Designing a minibinder for the bulb-type lectin domain of At1g61420

Target sequence: GITKESPLPIGQTLSSSNGFYELGFFNFNNSQNQYVGIWFKGIIPRVVVWVANREKPVTDSTANLAISNNGSLLLFNGKHGVAWSSGEALVSNGSRAELSDTGNLIVIDNFSGRTLWQSF

Starting binder sequence: NDDDKPLTPADKEFLAKQRAPVRKVLEAQKDVVEWSVREAGVNLSIEQIIAKVLLYRPRVFRARVRAAQ

The predicted pose of the binder on its target:
Amino acid sequence: GITKESPLPIGQTLSSSNGFYELGFFNFNNSQNQYVGIWFKGIIPRVVVWVANREKPVTDSTANLAISNNGSLLLFNGKHGVAWSSGEALVSNGSRAELSDTGNLIVIDNFSGRTLWQSF
Amino acid sequence: NDDDKPLTPADKEFLAKQRAPVRKVLEAQKDVVEWSVREAGVNLSIEQIIAKVLLYRPRVFRARVRAAQ
């Protein structure tokens, strides 16, 4: 999963345990506009089922998806700052993001195990 | 190539379990799905997408069983 210590950069993906879904960066037709989303793993052409930053594509090659200090999931666009956020974090000494076998991106409080946010 | 082998009873049972959840995701996320298909410049219906997914997923299942042996 994604943790504060393990951000997800361009060029890497996170797969669900069953191998059915993938989370990562993608573009269309080699455009420099990058998006983060979830798609059916292995299907060509790619069919995206969720996208974080549809209204704010990122263009910085150092962009990454990371857990912030307050536990929310953020999409960083390098020098241009945050392009997307999962929303208010409720706190905590740690959270993680996982991609479920049903294709749901979930942010989980490490302490309580409670779901802080989910993409569906 | 394992993709050319006939479907086993286990494959058929696996596929029968996949159709509804795949359709549920596609229906719930129809707007995003249509956006991605349109931006890619292709013409795929929901049923065509389901067919592609159901063709692929037995391949993933078989690969994991082989790796576990």

The target is the bulb-type lectin domain of the Arabidopsis thaliana G-type lectin S-receptor-like serine/threonine-protein kinase At1g61420. The site combines a hydrophobic stretch from Val47 to Val51, an aromatic cluster of Phe26, Phe28 and Tyr35 beside Arg54, and a patch around Phe20 and Phe40. The 69-residue binder meets it with two helices and their connecting loop.

All structures and outcomes here come from computation rather than experiment. Mutations are always in the binder, and the residues they touch belong to the target. Each mutant is built from and compared with the best design so far.

1. Problem: In helix 1, Trp35 lies against the target's aromatic cluster, Val51 and Arg54. Ser36 hydrogen-bonds to the Val48 backbone, and Glu39 touches Phe28. What does W35E+S36Y+E39Q do?

Solution: The modelled interface deteriorates sharply. Glu35 holds no steady contact, Tyr36 reaches Phe26 and Val51 but loses the hydrogen bond, and Gln39 stays on Phe28. Removing the large ring from a hydrophobic surface is a likely cost.

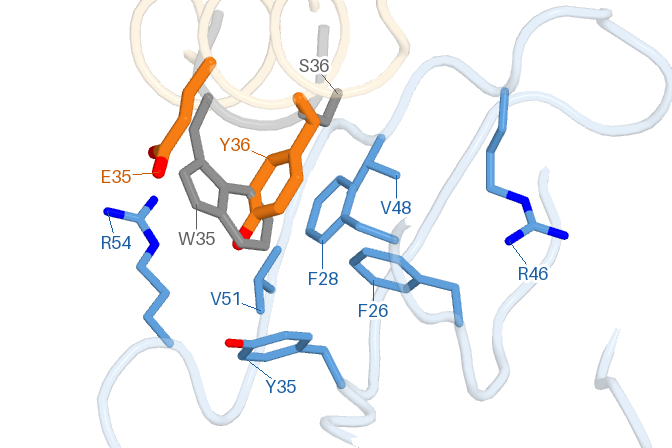
S36Y and W35E near target Phe26, Phe28, Tyr35 and Val48, with old side chains gray, new ones orange and target residues blue. These views use one predicted model apiece and draw its polar contacts as dashes; a bond that most other predictions lack is treated as absent in the text.

2. Problem: Gln18 and Arg57 touch target Phe20, Ala40 grazes Phe28 and Asn29, and Arg64 meets Asn18. How does Q18E+A40Q+R57M+R64F fare?

Solution: It ranks better and becomes the best design so far. Gln40 fits against Phe28, Pro45 and Arg46 and hydrogen-bonds to the Arg46 backbone. Met57 spans target Phe20 and Phe40, Phe64 covers Ser17 to Gly19, and Glu18 stays on Phe20. The new bond and added nonpolar contact may both contribute.

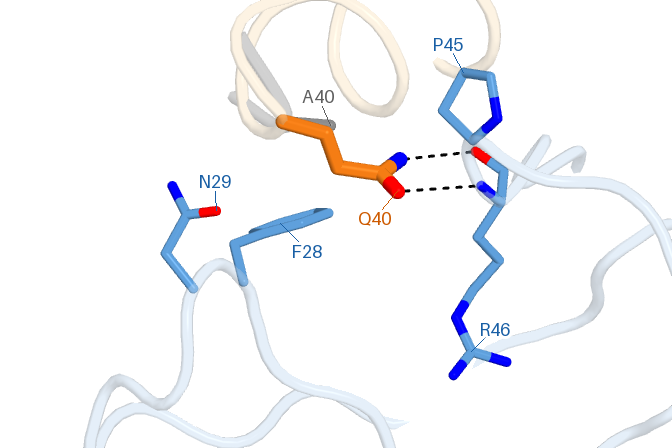
A40Q beside target Phe28, Asn29, Pro45 and Arg46.

3. Problem: Along helix 1, Val25 touches target Val49 and Phe120, Asp31 forms a salt bridge with Arg54, and Gln40 bonds to Arg46. What follows from V25I+D31F+Q40E?

Solution: The mutant is predicted to weaken binding. Ile25 keeps the same partners, Phe31 rests on Arg54 without pairing charges, and Glu40 loses Arg46. Unlike glutamine, charged glutamate cannot donate a side-chain hydrogen bond, which may explain that loss.

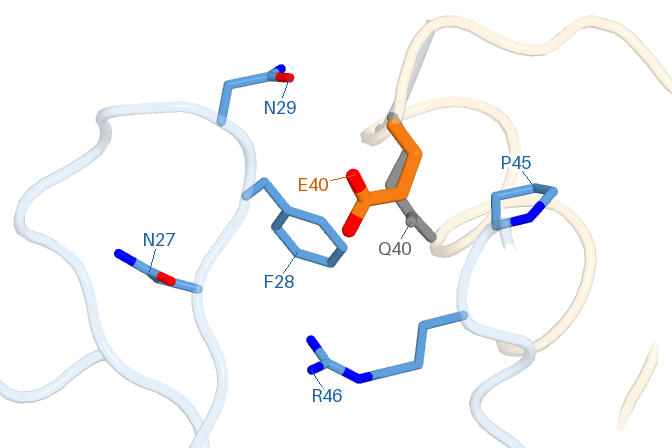
Q40E with target Phe28, Pro45 and Arg46.

4. Problem: Glu18, Met57 and Val60 gather around target Phe20, the latter two also touching Phe40, while Val33 contacts Val47 and Val49. What is the effect of E18T+V33I+M57Y+V60L?

Solution: It ranks far worse. Ile33 preserves its contacts, but Thr18 only brushes Phe20, and both Tyr57 and Leu60 lose target Phe40. The bulkier pair on helix 2 may fit this patch poorly.

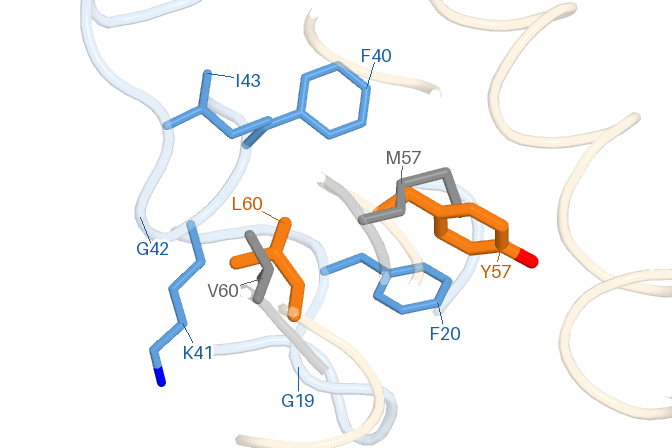
V60L and M57Y near target Phe20, Phe40, Lys41 and Ile43.

5. Problem: Leu26 skims target Val47 and Val49, Asp31 pairs with Arg54, and Gln40 bonds to Arg46. How does the interface respond to L26F+D31S+Q40A?

Solution: The combination is predicted to be severely damaging. Phe26 contacts target Phe40 and Val47, and Ser31 hydrogen-bonds to Arg54, but Ala40 retains only Phe28. Binder Val33 and Ser36 also lose their bonds to the Val48 backbone, suggesting a less securely anchored helix 1.

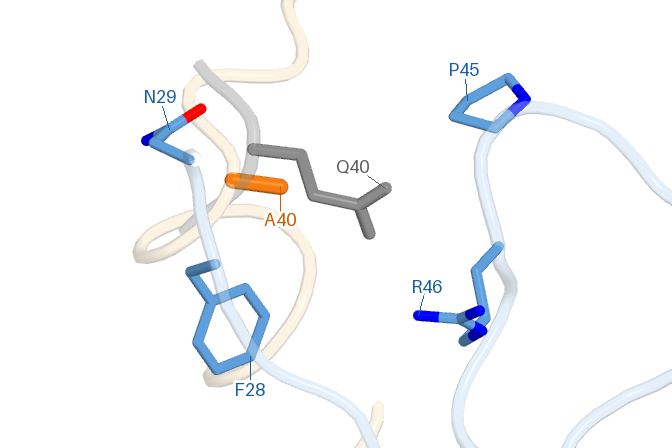
Q40A beside target Phe28, Pro45 and Arg46.

6. Problem: Phe14 touches target Phe20, Val32 lies along Val48 to Val51, Gln40 bonds to Arg46, and Phe64 covers Ser17 to Gly19. What happens with F14D+V32M+Q40R+F64L?

Solution: The mutant ranks far worse. It cannot be placed reliably on the target, so no contacts are available to explain the result.

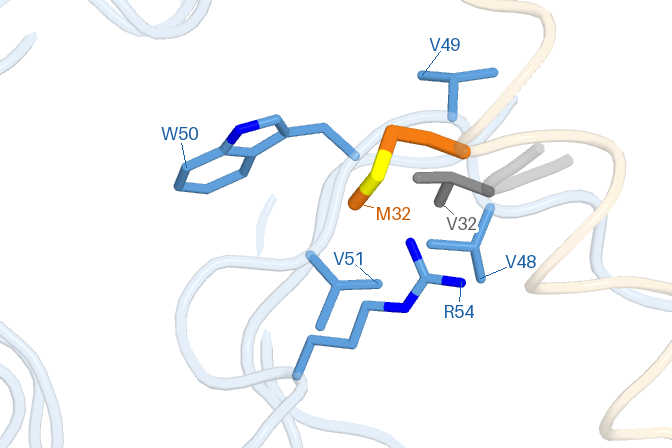
V32M with target Val48 to Val51 and Arg54.

7. Problem: Phe14 touches target Phe20, Val22 touches Phe40, and Val60 reaches both, plus Lys41. Where does F14W+V22L+V60H rank?

Solution: It comes out much worse. Trp14 and Leu22 keep their partners, while His60 leaves both rings and hydrogen-bonds to the Gly19 backbone. That polar contact may be a poor exchange for hydrophobic packing.

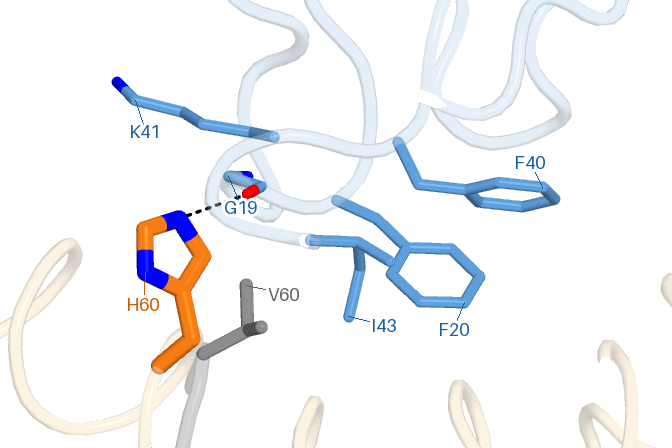
V60H near target Gly19, Phe20, Phe40 and Lys41.

8. Problem: Val32 lies along target Val48 to Val51. In helix 2, Tyr56 touches Ile43 and Pro58 has no steady partner. What does V32T+Y56Q+P58L bring?

Solution: The modelled interface improves, and this becomes the best design so far. Thr32 keeps Val48 to Trp50, Gln56 meets Gly42 and Ile43, and Leu58 remains off the interface. The contacts do not readily explain the gain. Replacing proline may steady helix 2, but that mutation is not tested alone.

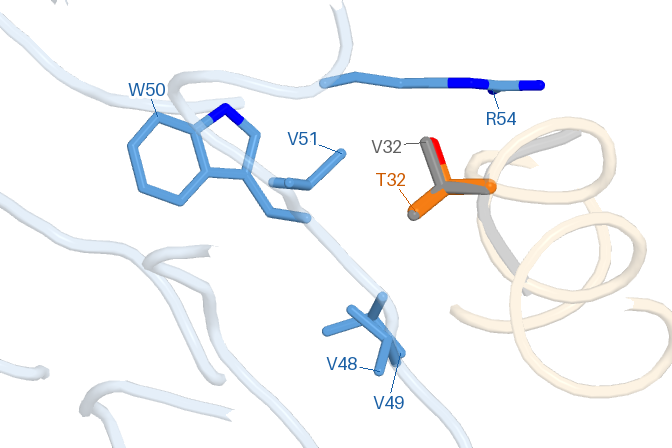
V32T alongside target Val48, Val49, Trp50 and Val51.

9. Problem: Ala28 has no steady partner, Gln29 touches target Val49, and Glu39 touches Phe28 while its backbone bonds to target Asn29. How does A28E+Q29K+E39Q compare?

Solution: It ranks about the same and is not carried forward. Glu28 finds no partner, Lys29 adds Phe120, and Gln39 keeps Phe28 without the bond. These long polar side chains seem able to substitute for one another.

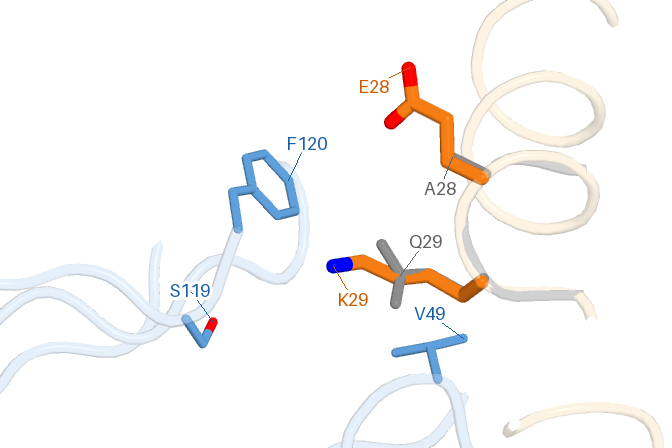
Q29K and A28E near target Val49, Ser119 and Phe120.

10. Problem: Gln29 and Glu39 touch target Val49 and Phe28 respectively, while Phe64 now has no steady partner. What comes of Q29K+E39Q+F64R?

Solution: The mutations are predicted to be tolerated, with no real gain, and are not kept. Lys29 adds Phe120, Gln39 preserves its contacts, and Arg64 bonds to the Ser17 and Asn18 backbones. Such bonds may merely replace ones made with water.

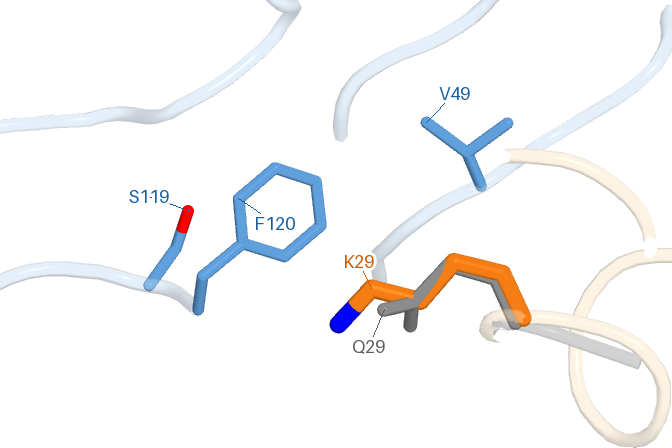
Q29K with target Val49, Ser119 and Phe120.

11. Problem: Phe14 touches target Phe20, Ser36 bonds to Val48, Glu39 meets Phe28 and Asn29, and Ile49 rests on Val47. What does F14L+S36N+E39D+I49L change?

Solution: Binding is predicted to weaken. Leu14 and Asn36 keep their contacts, but Asp39 loses the Asn29 bond and Leu49 scarcely reaches Val47. Binder Val33 also loses its backbone bond to Val48, so even conservative changes in shape may disturb the fit.

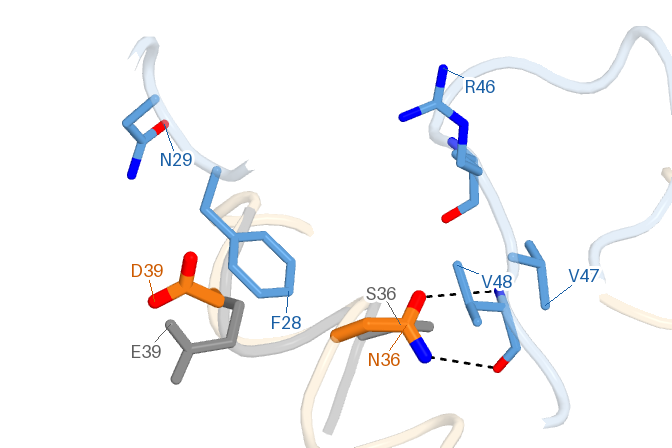
S36N and E39D near target Phe28, Asn29 and Val48.

12. Problem: Gln40 bonds to target Arg46, Lys52 brushes Ile43 to Pro45, and Val60 touches Phe20. How does Q40K+K52R+V60S turn out?

Solution: The modelled interface deteriorates greatly. Arg52 bonds to the Ile44 backbone, but Lys40 loses Arg46 and Ser60 leaves Phe20. Lysine can donate hydrogen bonds, so glutamine's shape and neutrality probably matter too.

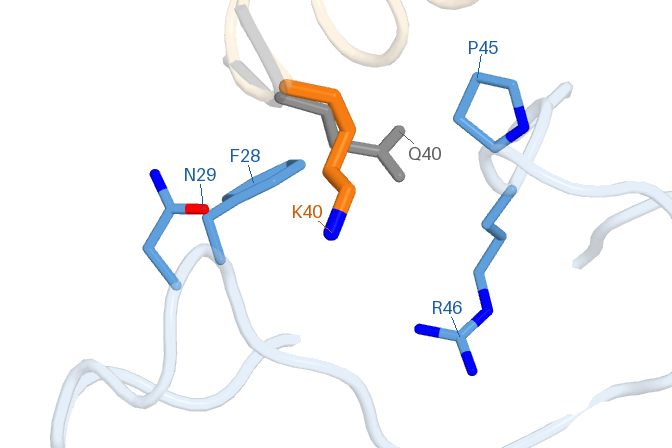
Q40K beside target Phe28, Pro45 and Arg46.

13. Problem: Glu18 grazes target Phe20, Gln29 touches Val49, Val33 sits against Val47 and Val49, and Ser36 bonds to Val48. What results from E18L+Q29H+V33F+S36T?

Solution: The mutant ranks worse. Leu18 gains Phe20 and His29 bonds to the Val49 backbone. However, Phe33 keeps only its backbone bond, Thr36 loses its hydrogen bond, and binder Trp35 loses Phe26. Space at binder positions 33 and 36 appears limited.

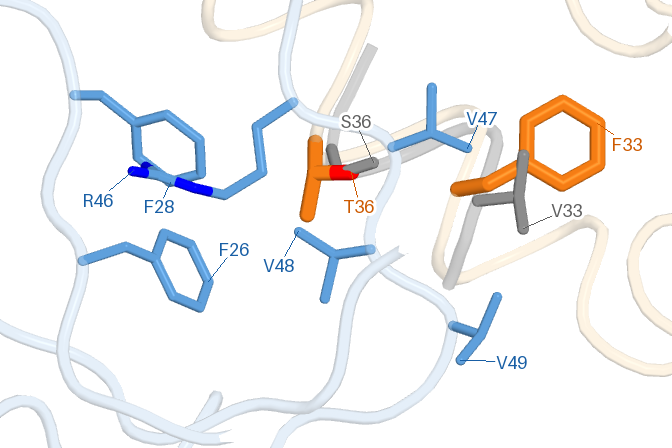
S36T and V33F near target Phe26, Phe28 and Val47 to Val49.

14. Problem: Val33 contacts target Val47 and Val49, Val37 skims Val47, and Val53 touches Phe40. What is predicted for V33K+V37E+V53I?

Solution: The set is predicted to be highly damaging. The binder adopts a different pose, with Ile53 on target Phe40 and Val49 but neither Lys33 nor Glu37 in steady contact. Burying charges against valines is probably too costly.

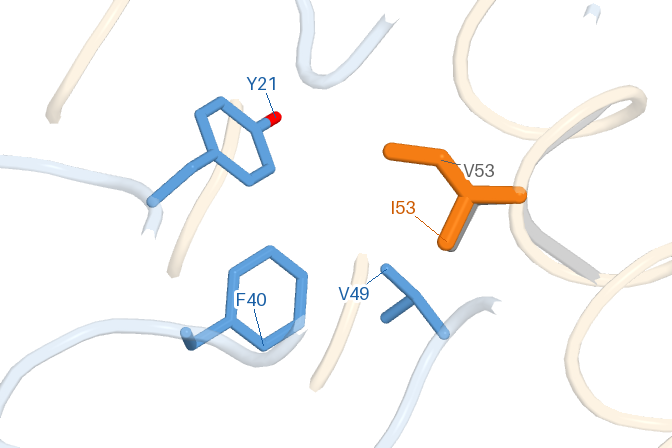
V53I near target Tyr21, Phe40 and Val49, with the old binder overlaid on the new pose.

15. Problem: Gln29 touches target Val49, Val53 touches Phe40, and Met57 spans Phe20 and Phe40. How does Q29V+V53Y+M57V perform?

Solution: It ranks much worse. The binder shifts, and although Val29 keeps Val49, neither Tyr53 nor Val57 holds a contact. Tyrosine may be too large for its place, and valine too short to replace methionine.

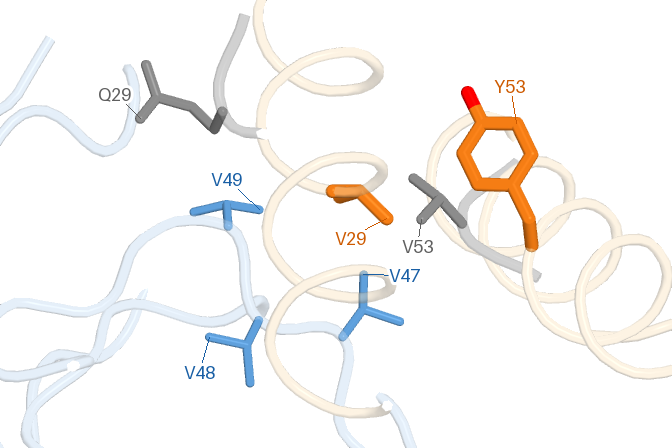
Q29V and V53Y with target Val47 to Val49, the old binder overlaid on the new pose.

16. Problem: Phe14 touches target Phe20, Trp35 covers the aromatic cluster, Leu44 in the binder's loop meets Pro45, and Met57 spans Phe20 and Phe40. What does F14M+W35R+L44F+M57I do?

Solution: It is predicted to weaken binding greatly. Phe44 keeps Pro45, but Met14 and Arg35 have no steady partners and Ile57 retains only Phe20. As in mutant 1, a charged side chain seems unable to replace tryptophan's broad ring.

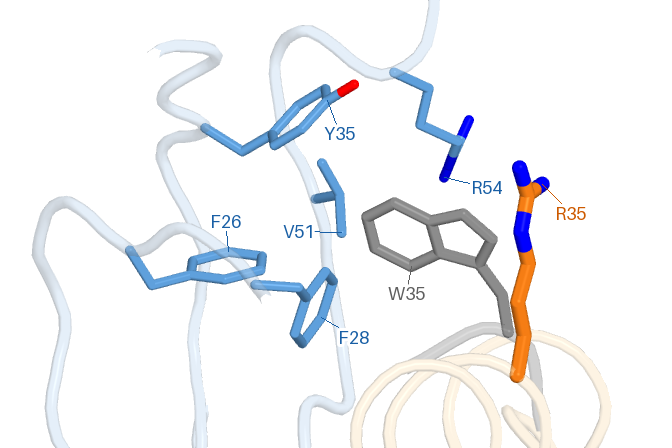
W35R near target Phe26, Phe28, Tyr35, Val51 and Arg54.

The best design overall is mutant 8, which carries Q18E+V32T+A40Q+Y56Q+R57M+P58L+R64F. It ranks far better than the start, and its interface is predicted with confidence.

Final binder sequence: NDDDKPLTPADKEFLAKERAPVRKVLEAQKDTVEWSVREQGVNLSIEQIIAKVLLQMLRVFRAFVRAAQ

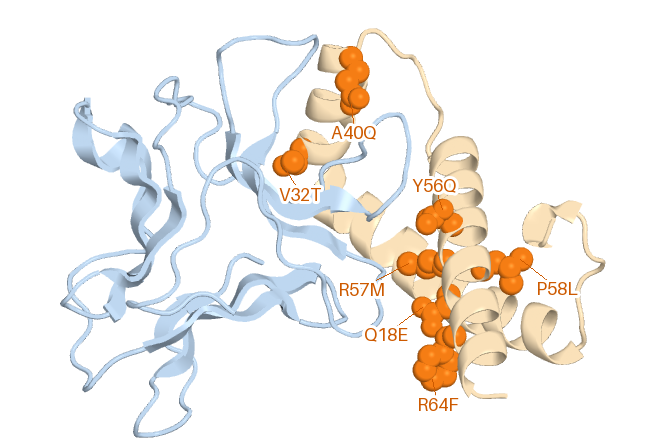
The final complex, with the target pale blue, the binder pale orange and side chains that differ from the start as orange spheres.

Because the mutations come in groups, each position's preference is an inference. On binder helix 1, the predictions favor Trp35 against the target's aromatic cluster, compact Thr32 and Val33 along the valine-rich stretch, and Ser36 and Gln40 hydrogen-bonded to the backbones of target Val48 and Arg46. They favor nonpolar binder residues Phe14, Leu26, Val53, Met57 and Val60 around target Phe20 and Phe40, with Ile49 on Val47, and perhaps a helix 2 without Pro58.

Binder positions 28, 29, 39 and 64 are predicted to tolerate the polar replacements of mutants 9 and 10. The predictions argue against charges at binder positions 33, 35 and 40, extra bulk at 33, 36 and 53, and polar residues at 60. They favor preserving close hydrophobic fit and the central backbone hydrogen bonds over adding contacts elsewhere.